# Mutations in a nanobody designed against a HipA N-terminal subdomain

The binder covered a glutamate-rich surface of strands and adjoining loops on a bacterial HipA N-terminal subdomain 1 domain-containing protein. All structures and outcomes were computed, and none was measured in a laboratory.

Target sequence: MGRIANVYYQGRLAGELEEVSNVEYTFAYSESYLIDGVPISFLLPLRQEPYTSEELLPFFDNLVSEGWLQKMQSQYQNIDEHDRFGLLVSNGKDLVGAVTVEPREAEDGTEE

Starting nanobody sequence: EVQLVESGGGLVQAGGSLRLSCVASGITISDRSMAWYRQPPGNERDWVATIVRRRRIYADSVKGRFTVSRDNAKNTLYLQMNSLEPEDTATYYCWDHRSKIWGQGTLVTVSS

Here is the predicted structure of the unmutated complex.
């Protein structure tokens, strides 16, 4: 359970997006990005505190294709069309705009 | 019914340490993000730390001095505060983002 992805803005690591559960998603800017980066969206001003949402955060959800294209991508990649996080990371290098998203393996040591 | 009960606050001299506890009932803290906030006297509530499944994220003002953790068997969130400074004086609250529930707070006073 739980998936995490690195989020890049213009090729620079901007932060981490995590599916904490099917009802909780977080995005946090990386410390190095906060020093001199720009917000990846006006919906996500720079701050240290994570952003948390019950669904995939709107900025990222808008990057996911909807309707016909989303259905084609889910069939092509064998991913549920309602799995917005899965669609995002599976197509993370081909998103529109300056943002790319790459899946990351869970860190070793689960100190939960 | 969800309840969060903070404890462990008190008076401590600068340079000292305290450990705050937040005992949760009605939720399971291991499957969600939990956070600590603090409200200095006469000021707004400020974010201190967030624990997400695999990550612990801190405000710059406390990084290196405070550690957030949890004990899943006791359903309890902790905040270990070391090298306390007078500026750390505040009422400390735990927060469950999913249920939108605050605890009642525990007062920490750091004297010079």

Residues were numbered sequentially along each chain, not by an antibody scheme. Every mutation was made in the binder, on the best design so far.

(1) The first candidate changed threonine 50 to isoleucine in CDR2, where the threonine rested against target Pro50. Predicted binding was far weaker than for the starting design. No reliable pose emerged, and the mutation was dropped. The site may have needed the hydroxyl or lacked room for a larger side chain.

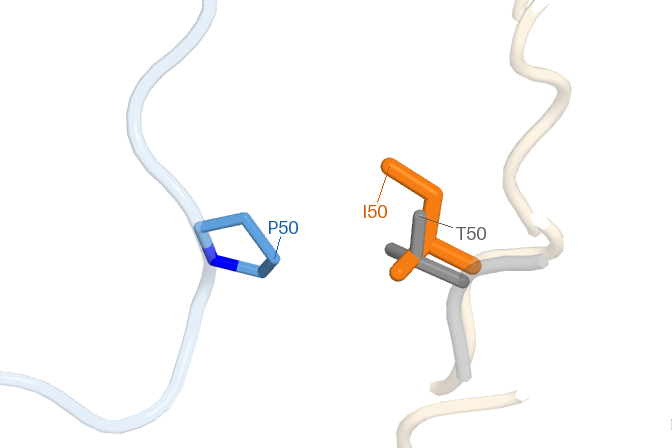
Threonine 50 to isoleucine beside target Pro50, with the old side chain gray, the new one orange and target residues blue. Dashes in these pictures mark polar contacts in a single prediction; some don't hold up in repeat predictions, and the text doesn't count them.

(2) Isoleucine 57 in CDR2, which also lay against target Pro50, was changed to methionine. Modelled engagement of the target persisted essentially unchanged. Methionine kept the same contact, suggesting that either aliphatic side chain could cover the proline ring. Isoleucine was retained.

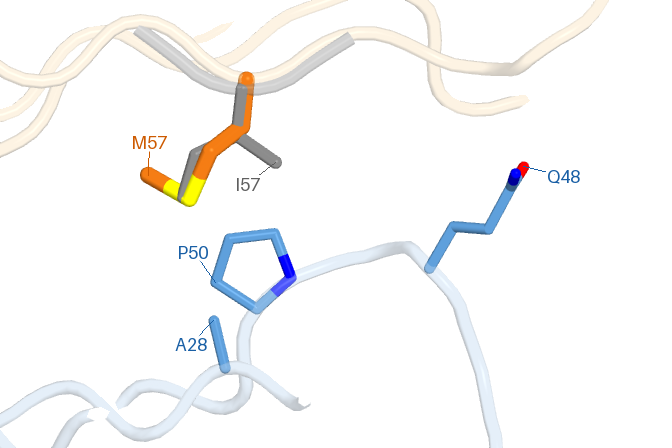
Isoleucine 57 to methionine, with target Ala28, Gln48 and Pro50.

(3) Arginine 98 to proline replaced a CDR3 residue that touched target Val23 and formed a salt bridge with Glu24. The mutation was predicted to worsen binding and was discarded. The complex could not be modelled with confidence. Proline lacks both a positive charge and a backbone NH and restricts loop shape, any of which might have mattered.

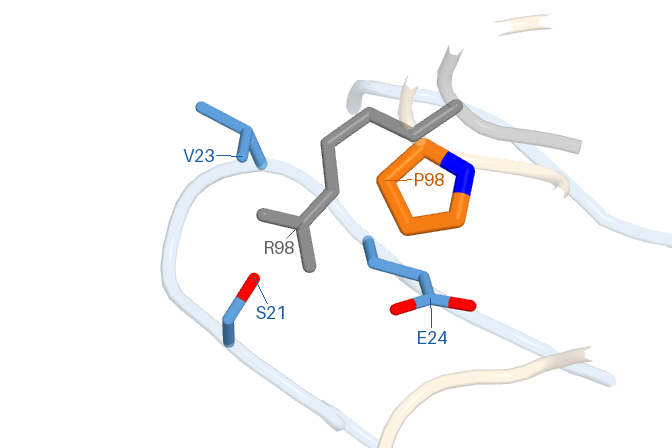
Arginine 98 to proline, with target Ser21, Val23 and Glu24.

(4) Isoleucine 57, the neighbor of target Pro50, was changed to phenylalanine. The computed interaction was stronger, and this candidate became the best design so far. Phe57 kept the proline contact and also reached target Ala28, so its broad ring probably covered more of this nonpolar patch.

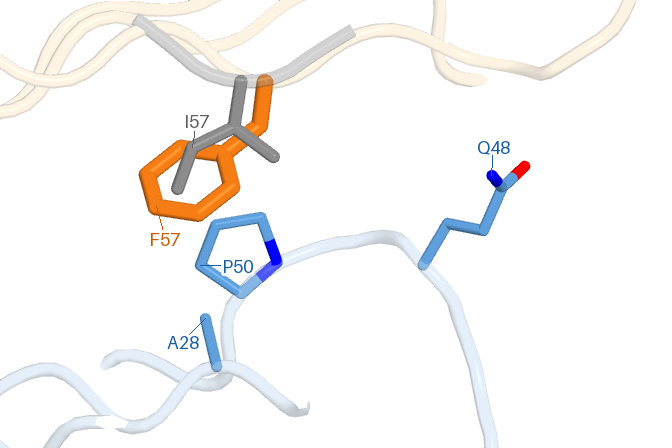
Isoleucine 57 to phenylalanine, with target Ala28, Gln48 and Pro50.

(5) Phenylalanine 57 to threonine altered the side chain spanning target Ala28 and Pro50. Predicted binding strength fell far below that of the best design so far, and phenylalanine stayed. Thr57 reached only Pro50. Elsewhere, binder Val52 shifted from target Thr26 to Val20, and binder Arg55 no longer lay against target Glu16. New contacts with target Glu49 and Thr52 apparently could not make up for the reduced nonpolar coverage.

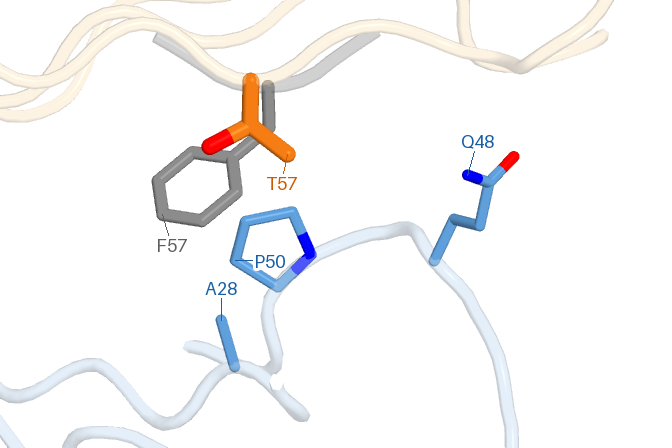
Phenylalanine 57 to threonine, with target Ala28, Gln48 and Pro50.

(6) Serine 33 in CDR1, hydrogen-bonded to target Glu24 through both backbone and side chain, was changed to lysine. Modelled engagement waned sharply, and the candidate was set aside. It had no dependable pose. Although its charge complemented the glutamate, lysine was perhaps too long for a position where the backbone itself met the target.

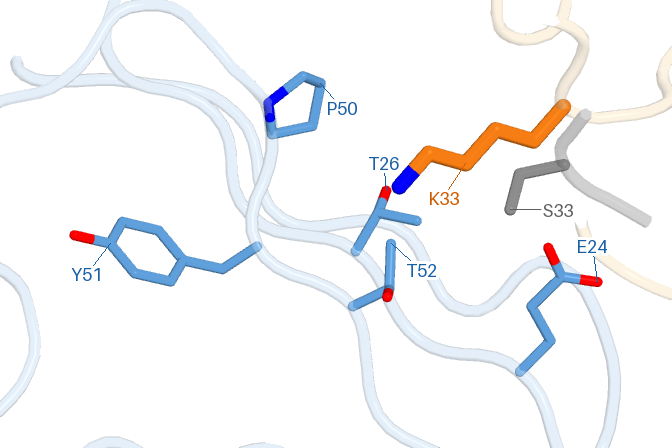
Serine 33 to lysine, with target Glu24, Thr26, Pro50, Tyr51 and Thr52.

(7) Tyrosine 58 to histidine affected a CDR2 residue that only grazed target Gln48. The mutation was predicted to leave binding about the same and was not adopted. Histidine made equally marginal contact, consistent with a position at the edge of the interface.

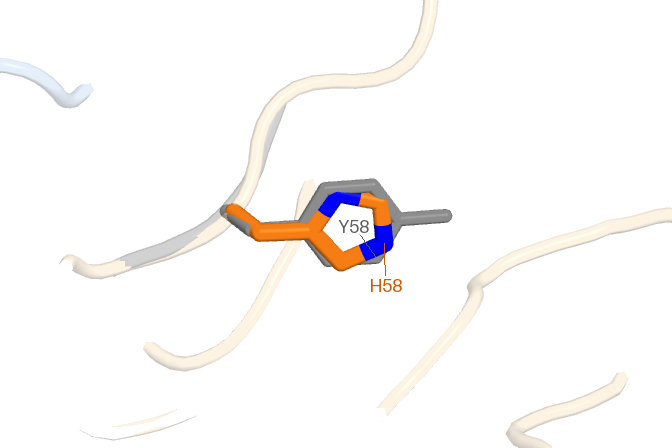
Tyrosine 58 to histidine, with no target residue near enough to be drawn.

(8) This candidate combined arginine 32 to leucine, arginine 53 to glycine, arginine 55 to tyrosine and arginine 98 to lysine. Arg32 had only brushed the target, whereas Arg53 formed a salt bridge with target Glu18, Arg55 with Glu16 and Glu18, and Arg98 with Glu24. The computed interaction was much weaker, and the set was dropped. No credible pose was found. Removing three positive charges probably suited the acidic surface poorly, though no single mutation could be blamed.

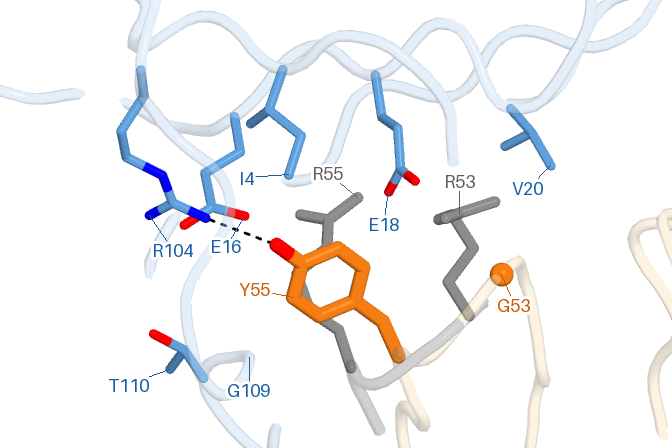
Arginine 55 to tyrosine and arginine 53 to glycine, with target residues including Glu16, Glu18 and Val20.

(9) Aspartate 31 to asparagine, arginine 56 to phenylalanine, phenylalanine 57 to tryptophan and arginine 98 to lysine were made together. The first two residues had little target contact, Phe57 covered target Ala28 and Pro50, and Arg98 paired with Glu24. Predicted binding was lower than for the best design so far, which was retained. Trp57 preserved both contacts, but Asn31 and Phe56 made no stable ones, and Lys98 merely skimmed target Glu54. Binder Ser33 lost its backbone bond to Glu24, and binder Arg53 its salt bridge to Glu18. These polar losses may have outweighed a new hydrogen bond from binder His97 to target Thr52.

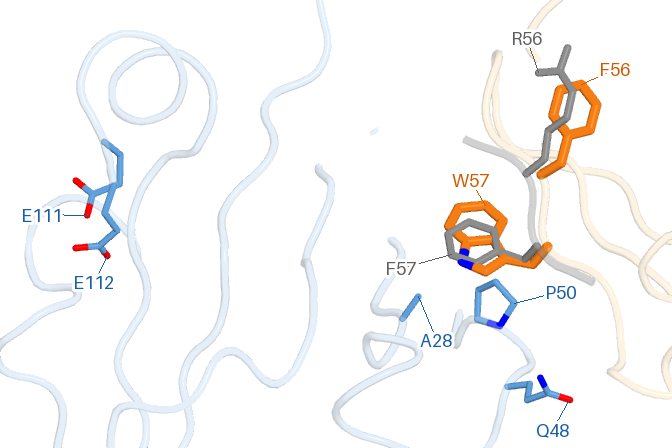
Phenylalanine 57 to tryptophan and arginine 56 to phenylalanine, with target Ala28, Gln48, Pro50, Glu111 and Glu112.

(10) Arginines 53, 54 and 55 were each changed to leucine, and histidine 97 to asparagine. The arginines had formed salt bridges with target Glu16, Glu18 and Glu107, while His97 in CDR3 rested on target Thr52. Modelled engagement declined steeply, and none of the mutations was kept. The binder could not be placed reliably. Three nonpolar side chains facing carboxylates offered a plausible cause, although the individual effects were not separated.

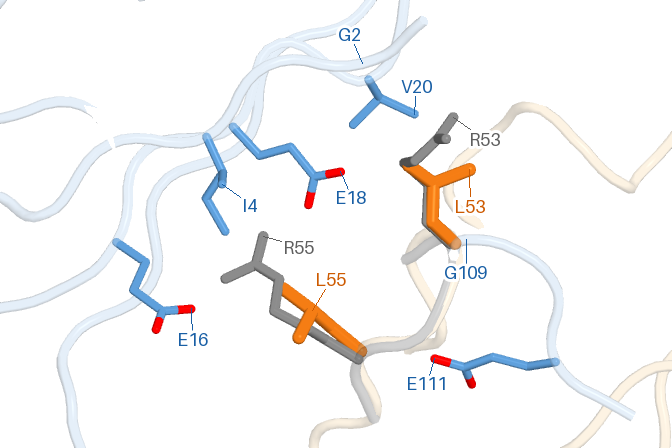
Arginines 53 and 55 to leucine, overlaid on the earlier design's pose, with target residues including Glu16, Glu18 and Val20.

(11) The next candidate carried aspartate 31 to phenylalanine, serine 33 to glycine, phenylalanine 57 to leucine and arginine 98 to lysine. Asp31 had been peripheral, Ser33 and Arg98 had held target Glu24, and Phe57 had covered Ala28 and Pro50. The combination was predicted to worsen binding greatly and was discarded. Its pose was uncertain, but it may have disturbed the glutamate contacts and the nonpolar patch at once.

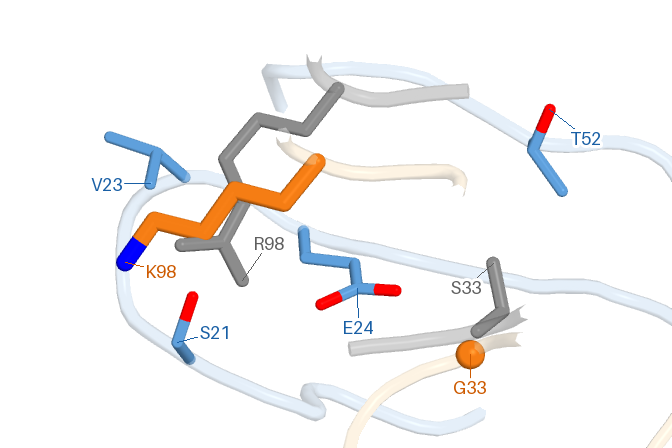
Arginine 98 to lysine and serine 33 to glycine, with target Ser21, Val23, Glu24 and Thr52.

(12) Arginine 32 to asparagine, valine 52 to leucine, arginine 53 to serine and arginine 54 to threonine were combined. Arg32 had made only glancing contact, Val52 lay against target Thr26, and Arg53 and Arg54 paired with Glu18 and Glu107, respectively. The computed interaction was far weaker than that of the best design so far, which stood. Leu52 still met Thr26, but Ser53 and Thr54 had no lasting contacts, and the pose shifted. The short, neutral replacements probably could not hold the glutamates.

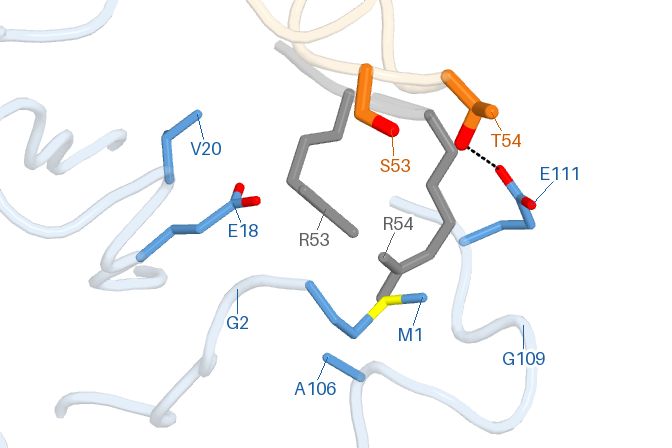
Arginine 54 to threonine and arginine 53 to serine, with target residues including Glu18, Val20, Gly109 and Glu111.

(13) This candidate joined serine 33 to valine, valine 52 to isoleucine, arginine 54 to lysine and histidine 97 to asparagine. The old residues had contacted target Glu24, Thr26, the tail around Glu107, and Thr52, respectively. Predicted binding was higher, and all four mutations were carried into the new best design so far. Val33 kept the backbone bond to Glu24 and lay against both it and target Val20. Ile52 added target Pro50, and Asn97 hydrogen-bonded to Glu24 and Thr52. Lys54 lacked the Glu107 salt bridge, and binder Asp60 lost its backbone bond to target Gln48. Closer packing and added hydrogen bonds probably outweighed these losses, but the gain belonged to the set as a whole.

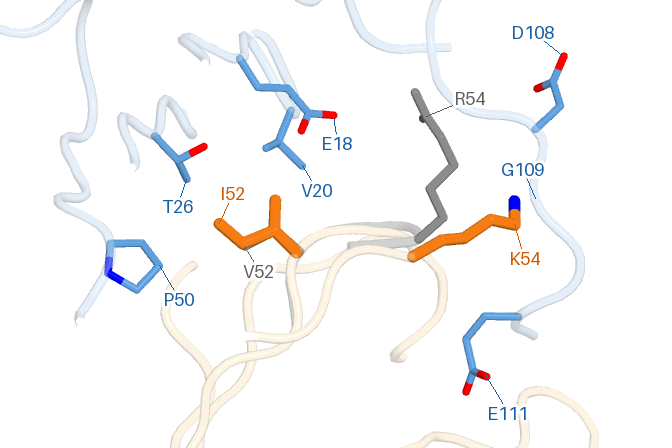
Arginine 54 to lysine and valine 52 to isoleucine, with target residues including Thr26, Pro50, Gly109 and Glu111.

(14) Arginine 32 to proline, arginine 55 to phenylalanine, phenylalanine 57 to isoleucine and arginine 98 to tyrosine came next. Arg32 had grazed target Glu24, Arg55 bridged Glu16 and Glu18, Phe57 covered Ala28 and Pro50, and Arg98 held Glu24. Modelled engagement fell sharply, and the candidate was dropped. No trustworthy pose remained, plausibly because uncharged rings replaced two salt-bridging arginines while position 57 became smaller.

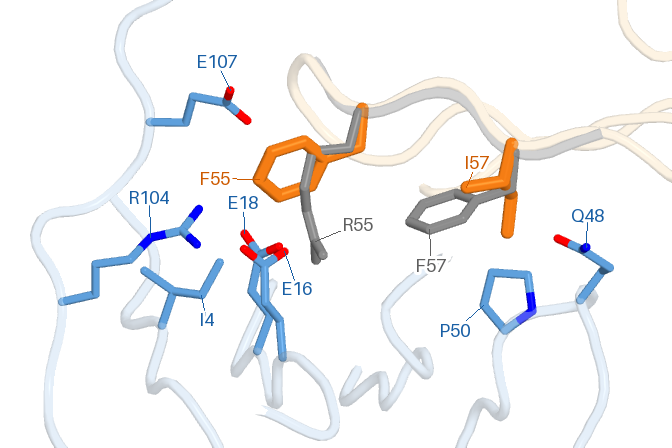
Arginine 55 to phenylalanine and phenylalanine 57 to isoleucine, overlaid on the earlier design's pose, with target residues including Glu16, Glu18 and Pro50.

(15) Isoleucine 52 to valine, lysine 54 to arginine, arginine 55 to leucine and phenylalanine 57 to threonine were introduced together. Ile52 had touched target Thr26 and Pro50, Lys54 the tail, Arg55 Glu16 and Glu18, and Phe57 Ala28 and Pro50. The set was predicted to worsen binding and was not kept. Val52 lost Pro50, Arg54 lay against target Glu107, Leu55 formed no salt bridges, and Thr57 lost Ala28. Both packing and charge pairing probably suffered. The contacts did not explain why the decline was milder than with Thr57 alone in candidate 5.

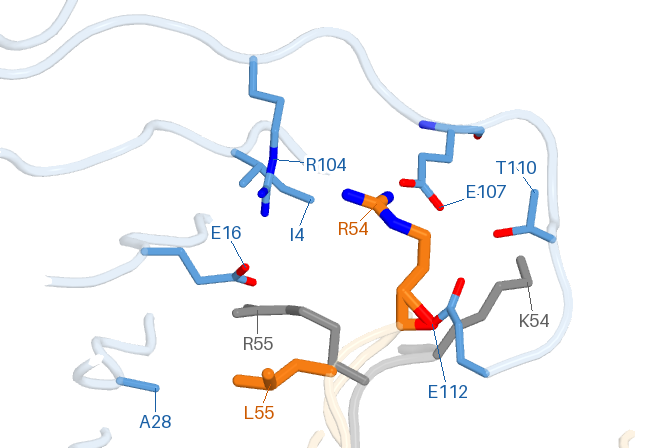
Lysine 54 to arginine and arginine 55 to leucine, with target residues including Glu16, Ala28, Arg104 and Glu107.

(16) Lysine 54, lying against target Gly109 and Glu111, was changed to alanine. The computed interaction roughly matched that of the best design so far, and lysine was retained. Ala54 had no persistent contact, and binder Arg55 came near the like-charged target Arg104. The tail contacts at position 54 therefore seemed to contribute little, perhaps because the tail was flexible.

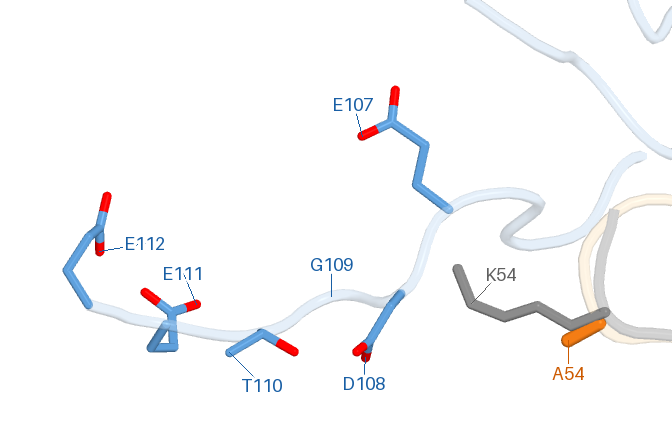
Lysine 54 to alanine, with target residues Glu107 through Glu112.

(17) Arginine 55 to tyrosine replaced the residue that formed salt bridges with target Glu16 and Glu18. Predicted binding was far lower than for the best design so far, and arginine stayed. The variant could not be positioned with confidence. A neutral ring presumably could not stand in for a charged group shared between two carboxylates, in keeping with every other candidate that replaced Arg55.

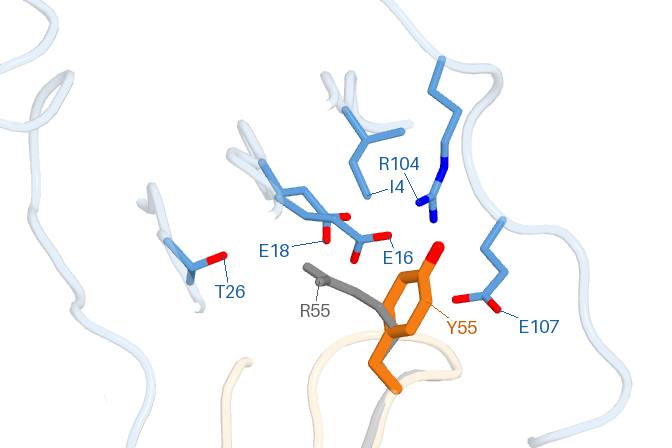
Arginine 55 to tyrosine, overlaid on the earlier design's pose, with target residues including Glu16, Glu18 and Arg104.

The best design overall was candidate 13, which differed from the start by Val33, Ile52, Lys54, Phe57 and Asn97. Its predicted binding was far better than that of the starting design, although the modelled interface was only moderately confident.

Final nanobody sequence: EVQLVESGGGLVQAGGSLRLSCVASGITISDRVMAWYRQPPGNERDWVATIIRKRRFYADSVKGRFTVSRDNAKNTLYLQMNSLEPEDTATYYCWDNRSKIWGQGTLVTVSS

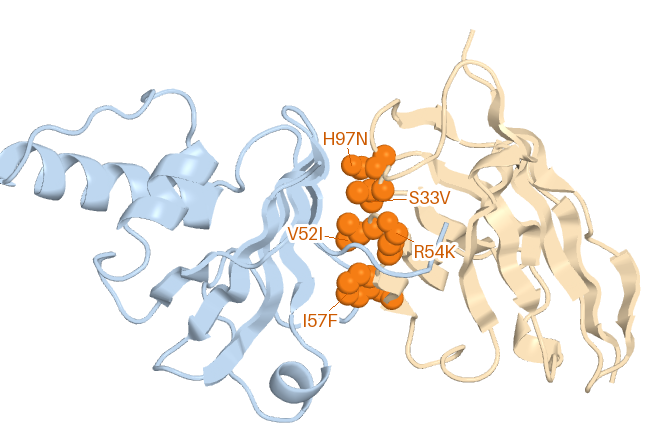
The final complex, with the target pale blue, the binder pale orange and the side chains that differ from the start as orange spheres.

The predictions favored a binder that paired with the target's glutamates while covering the nonpolar patch at Ala28 and Pro50. On that patch, they favored phenylalanine at binder position 57, with threonine at 50 and isoleucine at 52 alongside. They favored arginine at 55 for target Glu16 and Glu18, and probably at 53 for Glu18, although Arg53 was never changed alone. Around target Glu24, they favored arginine at 98, a compact residue such as valine at 33 and asparagine at 97, the last two supported only as part of a set. Binder framework residues Tyr37, Trp47, Asp60 and Lys63 contacted target Gln48 through Pro50 and Glu31 but were not varied, while positions 54 and 58 tolerated the single mutations tried. The predictions disfavored isoleucine at 50, lysine at 33, threonine at 57, proline at 98 and uncharged replacements for Arg55.